# A nanobody against the loops of a NADAR family protein

A tryptophan, with its broad indole ring, is the most distinctive residue of this site on a NADAR family protein. It lies among loops that also present a phenylalanine, acidic aspartates and a small alanine–glycine patch. The binder was a 112-residue nanobody, altered one variant at a time. Nothing was measured: all structures were predicted, and a computational model judged the binding changes from them.

Target sequence: MQNAKVIDFFDGEWKYLSNFYGGPIIYNCLKYGTVEAAFQAQKTLLKNVQFEFTLMTAPQAKRAGRKVLLRRDWNEVKDKIMEDLVRLKFQIPKYREVLLSTGDAELVEGNWWKDTYWGVCAGIGHNKLGKILMKIRSELRRS

Starting nanobody: EVQLVESGGGLVQAGGSLRLSCVASGIDIEDYSMAWYRQPPGNERDWVATITRSRTYYADSVKGRFTVSRDNAKNTLYLQMNSLEPEDTATYYCWDFRNRIWGQGTLVTVSS

Co-folded model of the target and the binder:
């Protein structure tokens, strides 16, 4: 019996579940265009470098993020940073409504670019973004 | 039970065309994303194309030559392959994102 709904790609009507869409995000006194830009900027602690990301689109930020000299604790903090940024985004009423409209559906960031940490590619992945989204969806229902 | 069955593979000369089919049973393919992957001899599976409820996506190596589509009434995913090159030789698999299953594959051999 297939009663459970799954949203398996964050495009079309679900594009605002993607870190590439929606904003602005104000984090530690800097205003970023997207969660992606904010997230990539946090790979460094240098405020002047973080400021450069406030001027970038999501694709630009992703490319620039590959060149950032990583803060020593990045692997320890990246999950919490992602969760905090996504939480800020979904407090914005427009995006809150989209996330709540997913009901009880399983949210999976499906992808073909081999992101198995934040999403799922070819059946493999931790889907950490999807889990964050579902956690925040539950929090929003209680508030 | 959910099954995916690929067919339509075969031997074709360079420049030729083939249309692959993936017939699904146990699910309605209209409701979620599906993909084609290929595994060249002795190599890892490579992504070829994905169809979501909203649009299609293609690997750079096949863009403009391959078209993914589906026929919801027949519960069938298609891959139209044109202008085939020897480098397209591989076993082609369909992939179901919802149930996380592969088909058994269909072999495509492109000779020069």
């Amino acid at each position: 019996m297939q009663n459970a709904k799954v949203i398996d790609f964050f495009d079309g009507e679900w594009k605002y579940l993607s870190n590439f869409y929606g904003g602005p995000i104000i984090y530690n006194c800097l205003k970023y265009g997207t969660v992606e830009a904010a997230f990539q900027a946090q790979k460094t602690l240098l405020k002047n470098v973080q400021f450069e990301f406030t001027l970038m689109t999501a694709p630009q930020a992703k490319r620039a993020g590959r060149k950032v000299l990583l803060r020593r604790d990045w692997n320890e903090v990246k999950d919490k940073i992602m969760e905090d940024l996504v939480r800020l985004k979904f407090q914005i009423p427009k995006y809150r409504e989209v996330l709540l409209s997913t009901g009880d559906a399983e949210l999976v960031e499906g992808n073909w670019w081999k992101d198995t940490y934040w999403g799922v590619c070819a059946g493999i992945g931790h889907n950490k973004l999807g889990k964050i989204l579902m956690k925040i969806r539950s929090e929003l229902r209680r508030s | 039970e959910v099954q995916l069955v690929e067919s339509g593979g075969g031997l074709v000369q360079a420049g030729g065309s083939l249309r692959l089919s993936c017939v699904a049973s146990g699910i309605d393919i209209e409701d979620y994303s599906m993909a084609w992957y290929r595994q060249p001899p002795g190599n890892e599976r490579d992504w070829v194309a994905t169809i979501t409820r909203s649009r299609t996506y293609y690997a750079d190596s096949v863009k403009g030559r391959f078209t993914v589509s589906r026929d919801n009434a027949k519960n069938t995913l298609y891959l139209q392959m044109n202008s085939l090159e020897p480098e397209d030789t591989a076993t082609y698999y369909c992939w179901d994102f919802r149930n996380r299953i592969w088909g058994q594959g269909t072999l495509v051999t492109v000779s020069s």

Residues are numbered sequentially along each chain, with no antibody numbering scheme. Each variant was made from the best design so far and compared with it.

## CDR1 and CDR2 at the aspartate loop

The swap S33G removed a CDR1 side chain. The serine had hydrogen-bonded to the target's D8 through both backbone and side chain, and rested against F9. The variant was a poorer predicted binder, with no reliable pose. Losing the hydroxyl and loosening the backbone may both have contributed.

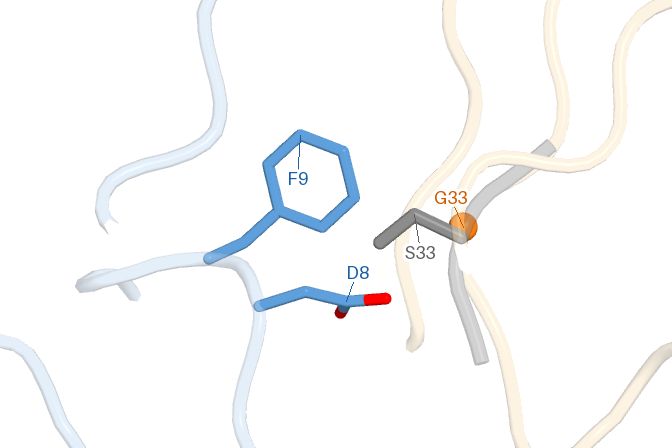
S33G beside the target's D8 and F9, with the old side chain gray, the new one orange and target residues blue. Throughout, dashed lines are the polar contacts of just the one model drawn; the text follows the consensus of the predictions, so the two can differ.

S33V put a branched hydrocarbon in place of the same serine. It was computed to be strongly unfavorable, and the complex could not be modelled with confidence. Valine cannot donate a side-chain hydrogen bond, so it probably crowded the target's D8 while offering the carboxylate nothing.

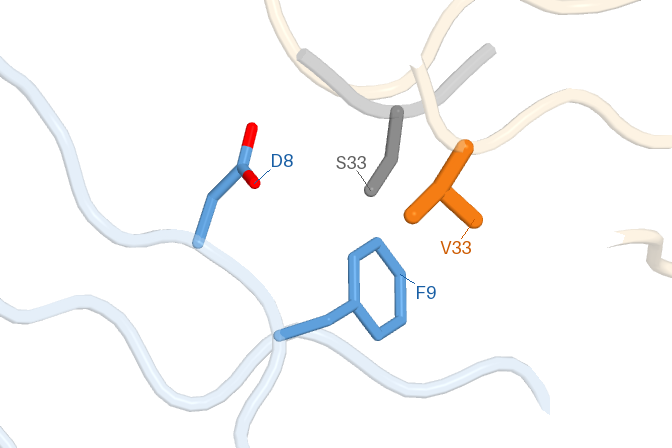
S33V next to the target's D8 and F9.

In CDR2, S54R replaced a serine that only grazed the target's D11, G12 and E13. The swap was predicted to diminish binding greatly and left the pose uncertain. Arginine might seem suited to acidic neighbors, but there may have been no room for it.

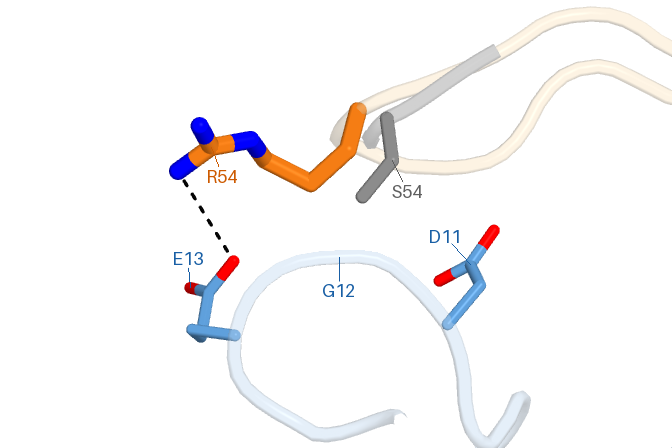
S54R near the target's D11, G12 and E13.

## Position 95 and the aspartate contacts

S33N/Y57E/W95I changed the serine bonded to the target's D8, a CDR2 tyrosine bonded to D11, and a CDR3 tryptophan lying against A122 and G123. This was a far poorer predicted binder, lacking a dependable pose. A glutamate near the target's D11 could have been repelled, although the swaps could not be judged separately.

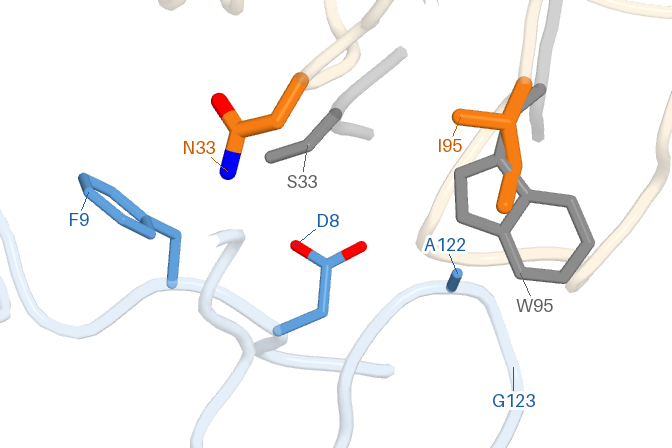
The S33N and W95I swaps with the target's D8, F9, A122 and G123.

W95F shrank the ring system that covered the target's A122 and G123. It was computed to be favorable and was carried forward. Phenylalanine touched the same residues, which suggested that the indole was larger than this patch required.

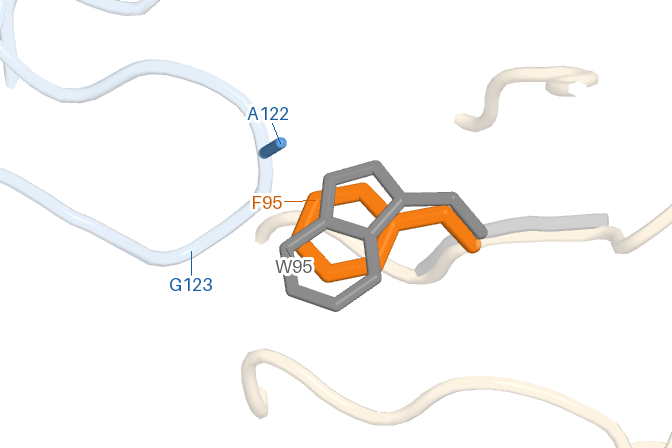
W95F against the target's A122 and G123.

S33Y exchanged the small hydroxyl partner of the target's D8 for a phenol. Predicted binding was sharply diminished, and no convincing pose emerged. Tyrosine retained a hydroxyl, but probably held it too far out to serve the same aspartate.

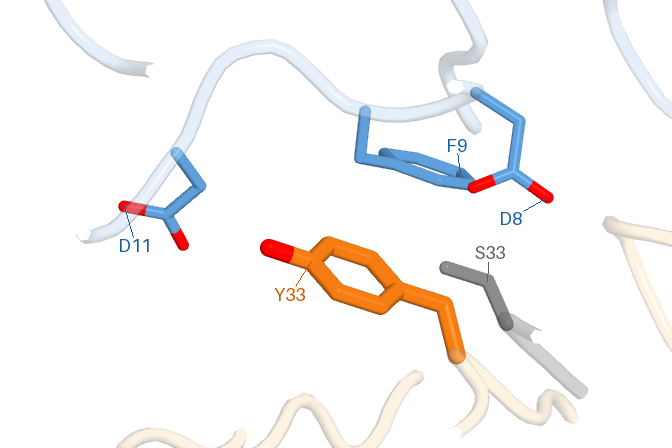
S33Y with the target's D8, F9 and D11.

Y57N replaced a tyrosine that hydrogen-bonded to the target's D11 and, in this design, also leaned on W112. The swap was computed to be highly unfavorable, and the nanobody's placement became uncertain. Asparagine can form hydrogen bonds, but presumably lacked the reach and ring surface to serve both partners.

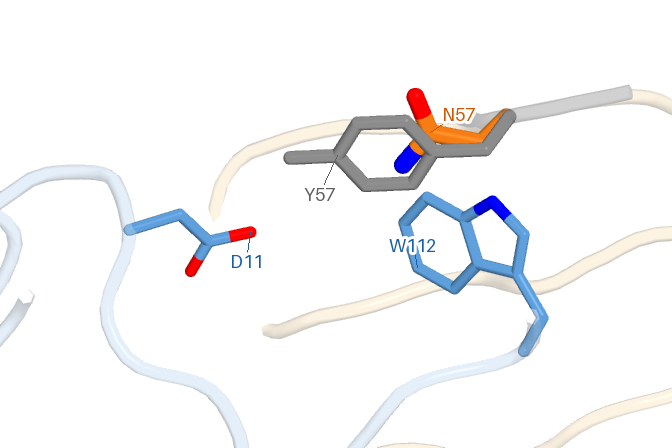
Y57N beside the target's D11 and W112.

F95I substituted a branched aliphatic side chain for the ring on the target's A122 and G123. The variant was a far better predicted binder and became the best design so far. Isoleucine touched only A122, yet contacts appeared elsewhere: the binder's Y32 met the target's V6, S54 hydrogen-bonded to the target's D11, and F97 reached the target's G110. Less bulk at position 95 may have let the surrounding loops settle closer.

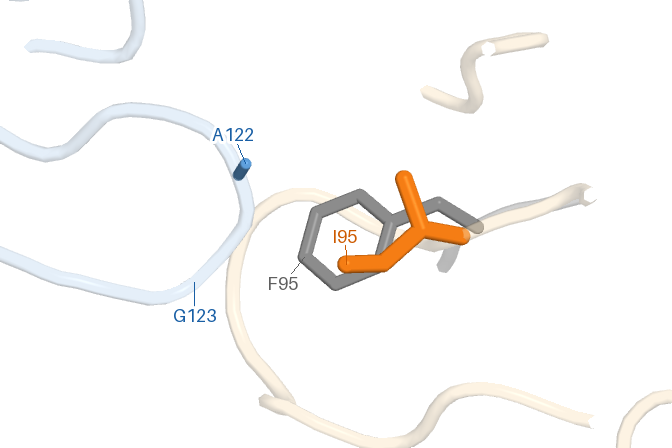
F95I at the target's A122 and G123.

## The flanks of CDR1 and CDR3

D28T removed a negative charge from a CDR1 position with no persistent target contact. Predicted binding was essentially unchanged, and the swap was not adopted at this stage. Threonine also stayed clear of the target, a likely reason for the indifference.

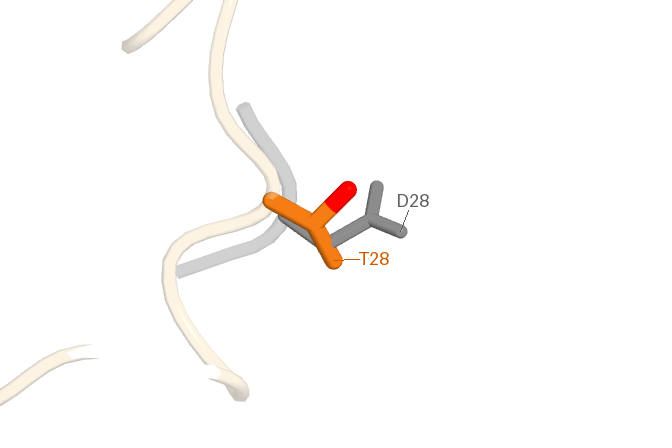
D28T, with no target residue close enough to be drawn.

S33I/Y57H/R98H altered the serine bonded to the target's D8, the tyrosine touching F9, D11 and W112, and an arginine then forming a salt bridge with the target's E106. Together the swaps were predicted to diminish binding severely, and no trustworthy pose was found. Each threatened a polar interaction, so none could be singled out.

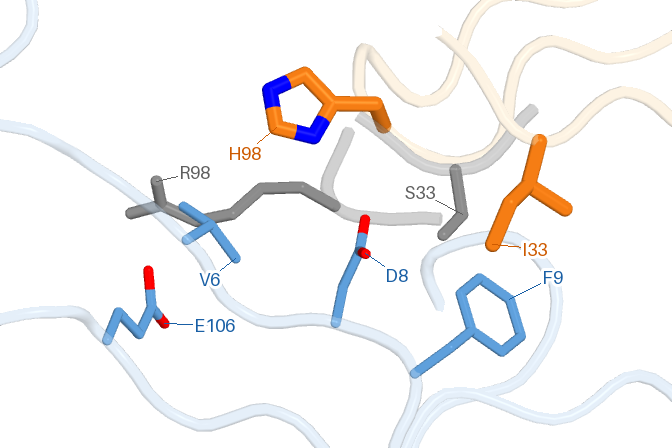
The S33I and R98H swaps with the target's V6, D8, F9 and E106.

D28T/S33N/R100V changed the noncontacting aspartate, the serine at the target's D8, and a CDR3 arginine lying along the target's G123 and I124. The combination was predicted to boost binding, and all three swaps were kept. N33 hydrogen-bonded to the target's D8, though without the backbone bond. V100 lay on the target's A122 and G123, and the binder's T50 met the target's W112. Meanwhile the binder's Y32, S54 and R98 lost their respective contacts with V6, D11 and E106.

An amide suits a carboxylate and valine suits a small nonpolar patch, but neither swap was tested alone. Since N33 and I95 were now both accommodated, Y57E became the likeliest culprit in S33N/Y57E/W95I.

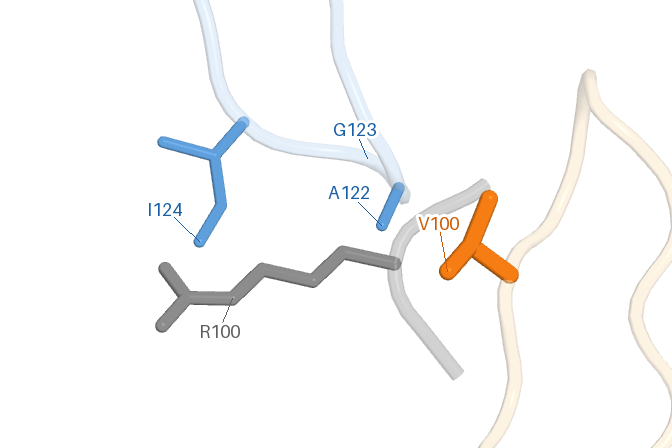
R100V beside the target's A122, G123 and I124.

## Around W112 and the neighboring loops

T50D placed a carboxylate where a CDR2 threonine rested on the target's W112. The result was a much poorer predicted binder whose pose was unresolved. Burying a charge against the indole would plausibly cost hydration with little in return.

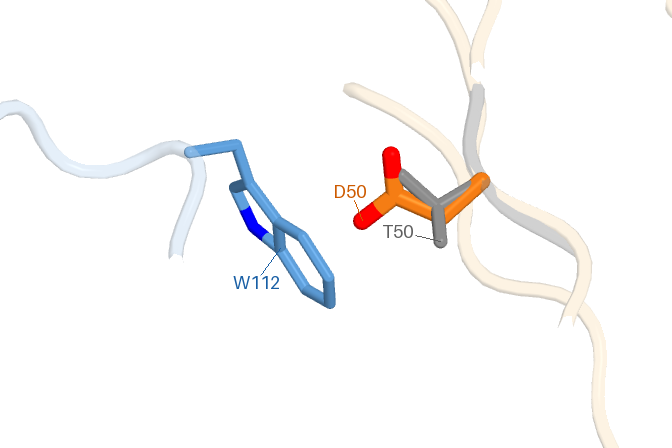
T50D near the target's W112, with the variant laid onto the earlier design's pose.

N33F traded the amide bonded to the target's D8 for a ring. It was computed to be very unfavorable. The phenylalanine did spread across the target's D8, F9, G110, N111 and W112, and the binder's R98 gained a salt bridge to D8. However, the hydrogen bond from position 33 was gone, and the binder's F97 shifted from D8, F9 and G110 toward A122. The new ring seemed to compete for a surface that F97 already filled well.

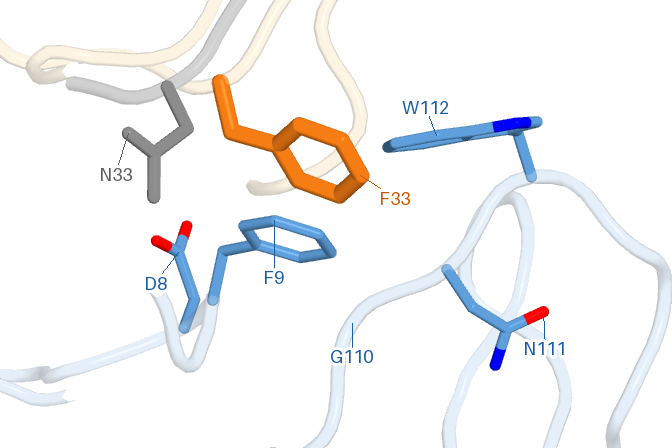
N33F among the target's D8, F9, G110, N111 and W112.

V100L lengthened the side chain on the target's A122 and G123. The swap was predicted to diminish binding substantially. Leucine touched the same residues, and the binder's E44 even gained a salt bridge to the target's K114. The contacts did not explain the loss, though valine's shorter shape may have fitted better.

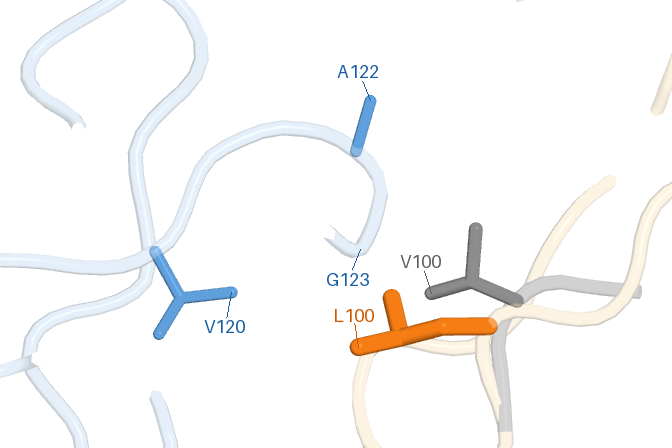
V100L with the target's V120, A122 and G123.

## The aromatic side chains at 57 and 97

R55N/Y57K/F97L replaced an arginine that just brushed the target's D11, the tyrosine spanning F9, D11 and W112, and the phenylalanine nestled among D8, F9, G110 and W112. The set was computed to be strongly unfavorable and gave no credible pose. Removing both rings probably stripped away much of the packing, but individual effects were not separable.

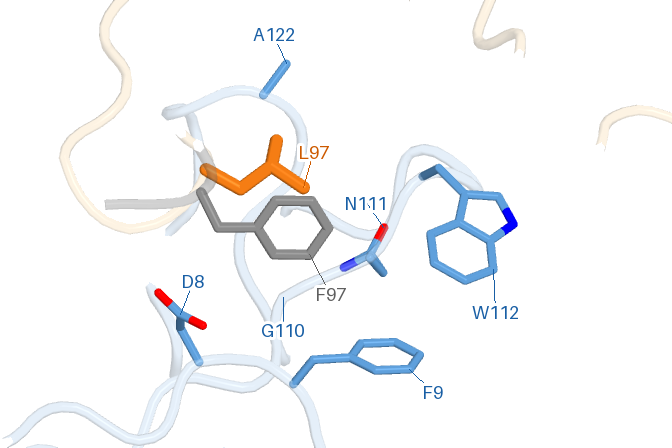
F97L near the target's D8, F9, G110 and W112, with the variant laid onto the earlier design's pose.

Y57M offered a flexible, nonpolar chain in place of the tyrosine that contacted the target's F9 and W112 and bonded to D11. This variant was a far poorer predicted binder and could not be placed reliably. Neither a polar amide nor a hydrophobic chain had sufficed here, suggesting a need for ring and hydroxyl together.

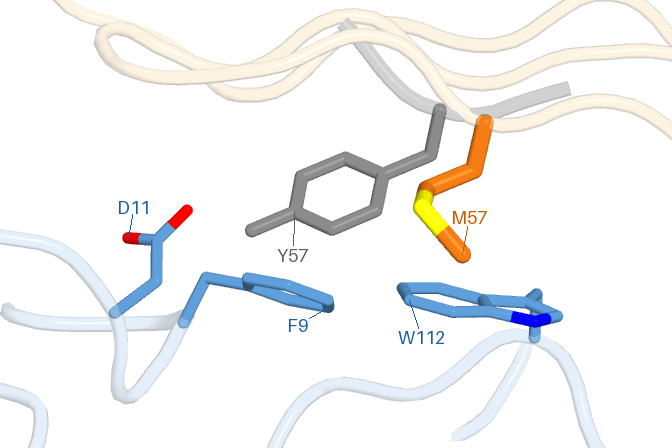
Y57M with the target's F9, D11 and W112.

F97Y added a hydroxyl to the ring enclosed by the target's D8, F9, G110 and W112. Predicted binding was greatly diminished. The tyrosine kept only its contact with F9, a target residue that the binder's N33 now touched and Y57 no longer did. The recess apparently could not accommodate the extra polar group.

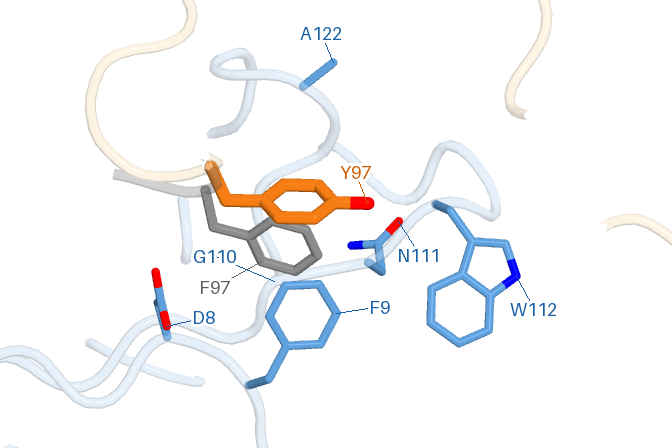
F97Y among the target's D8, F9, G110 and W112.

## What the site asks of a binder

The best design overall carried D28T/S33N/W95I/R100V. It was a far better predicted binder than the starting nanobody, and its interface was modelled with confidence.

Final nanobody: EVQLVESGGGLVQAGGSLRLSCVASGITIEDYNMAWYRQPPGNERDWVATITRSRTYYADSVKGRFTVSRDNAKNTLYLQMNSLEPEDTATYYCIDFRNVIWGQGTLVTVSS

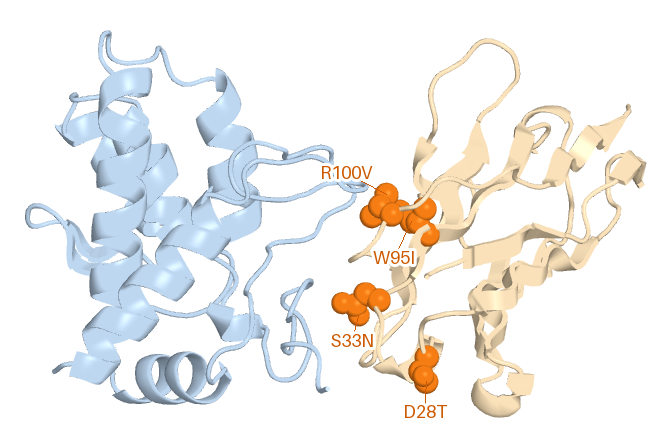
The whole final complex, with the target pale blue, the binder pale orange and side chains that differ from the start as orange spheres.

The predictions favor aromatic packing on the target's F9 and W112, bordered by hydrogen bonds to D8 and D11. On the binder, that means phenylalanine at 97, tyrosine at 57, and a small hydrogen-bond donor such as asparagine or serine at 33. In the final model, the binder's W47 and T50 also supported the target's W112, T52 met F9 and bonded to D11, and R98 lay against V6.

Toward the target's A122 and G123, the predictions favor compact aliphatic side chains: valine over leucine at 100, beside the binder's W102, and isoleucine over either aromatic tried at 95, although I95 was not among the final contacts. They disfavor glycine, hydrophobic or bulky residues at 33, aspartate at 50, arginine at 54, loss of the tyrosine at 57, and an added hydroxyl at 97.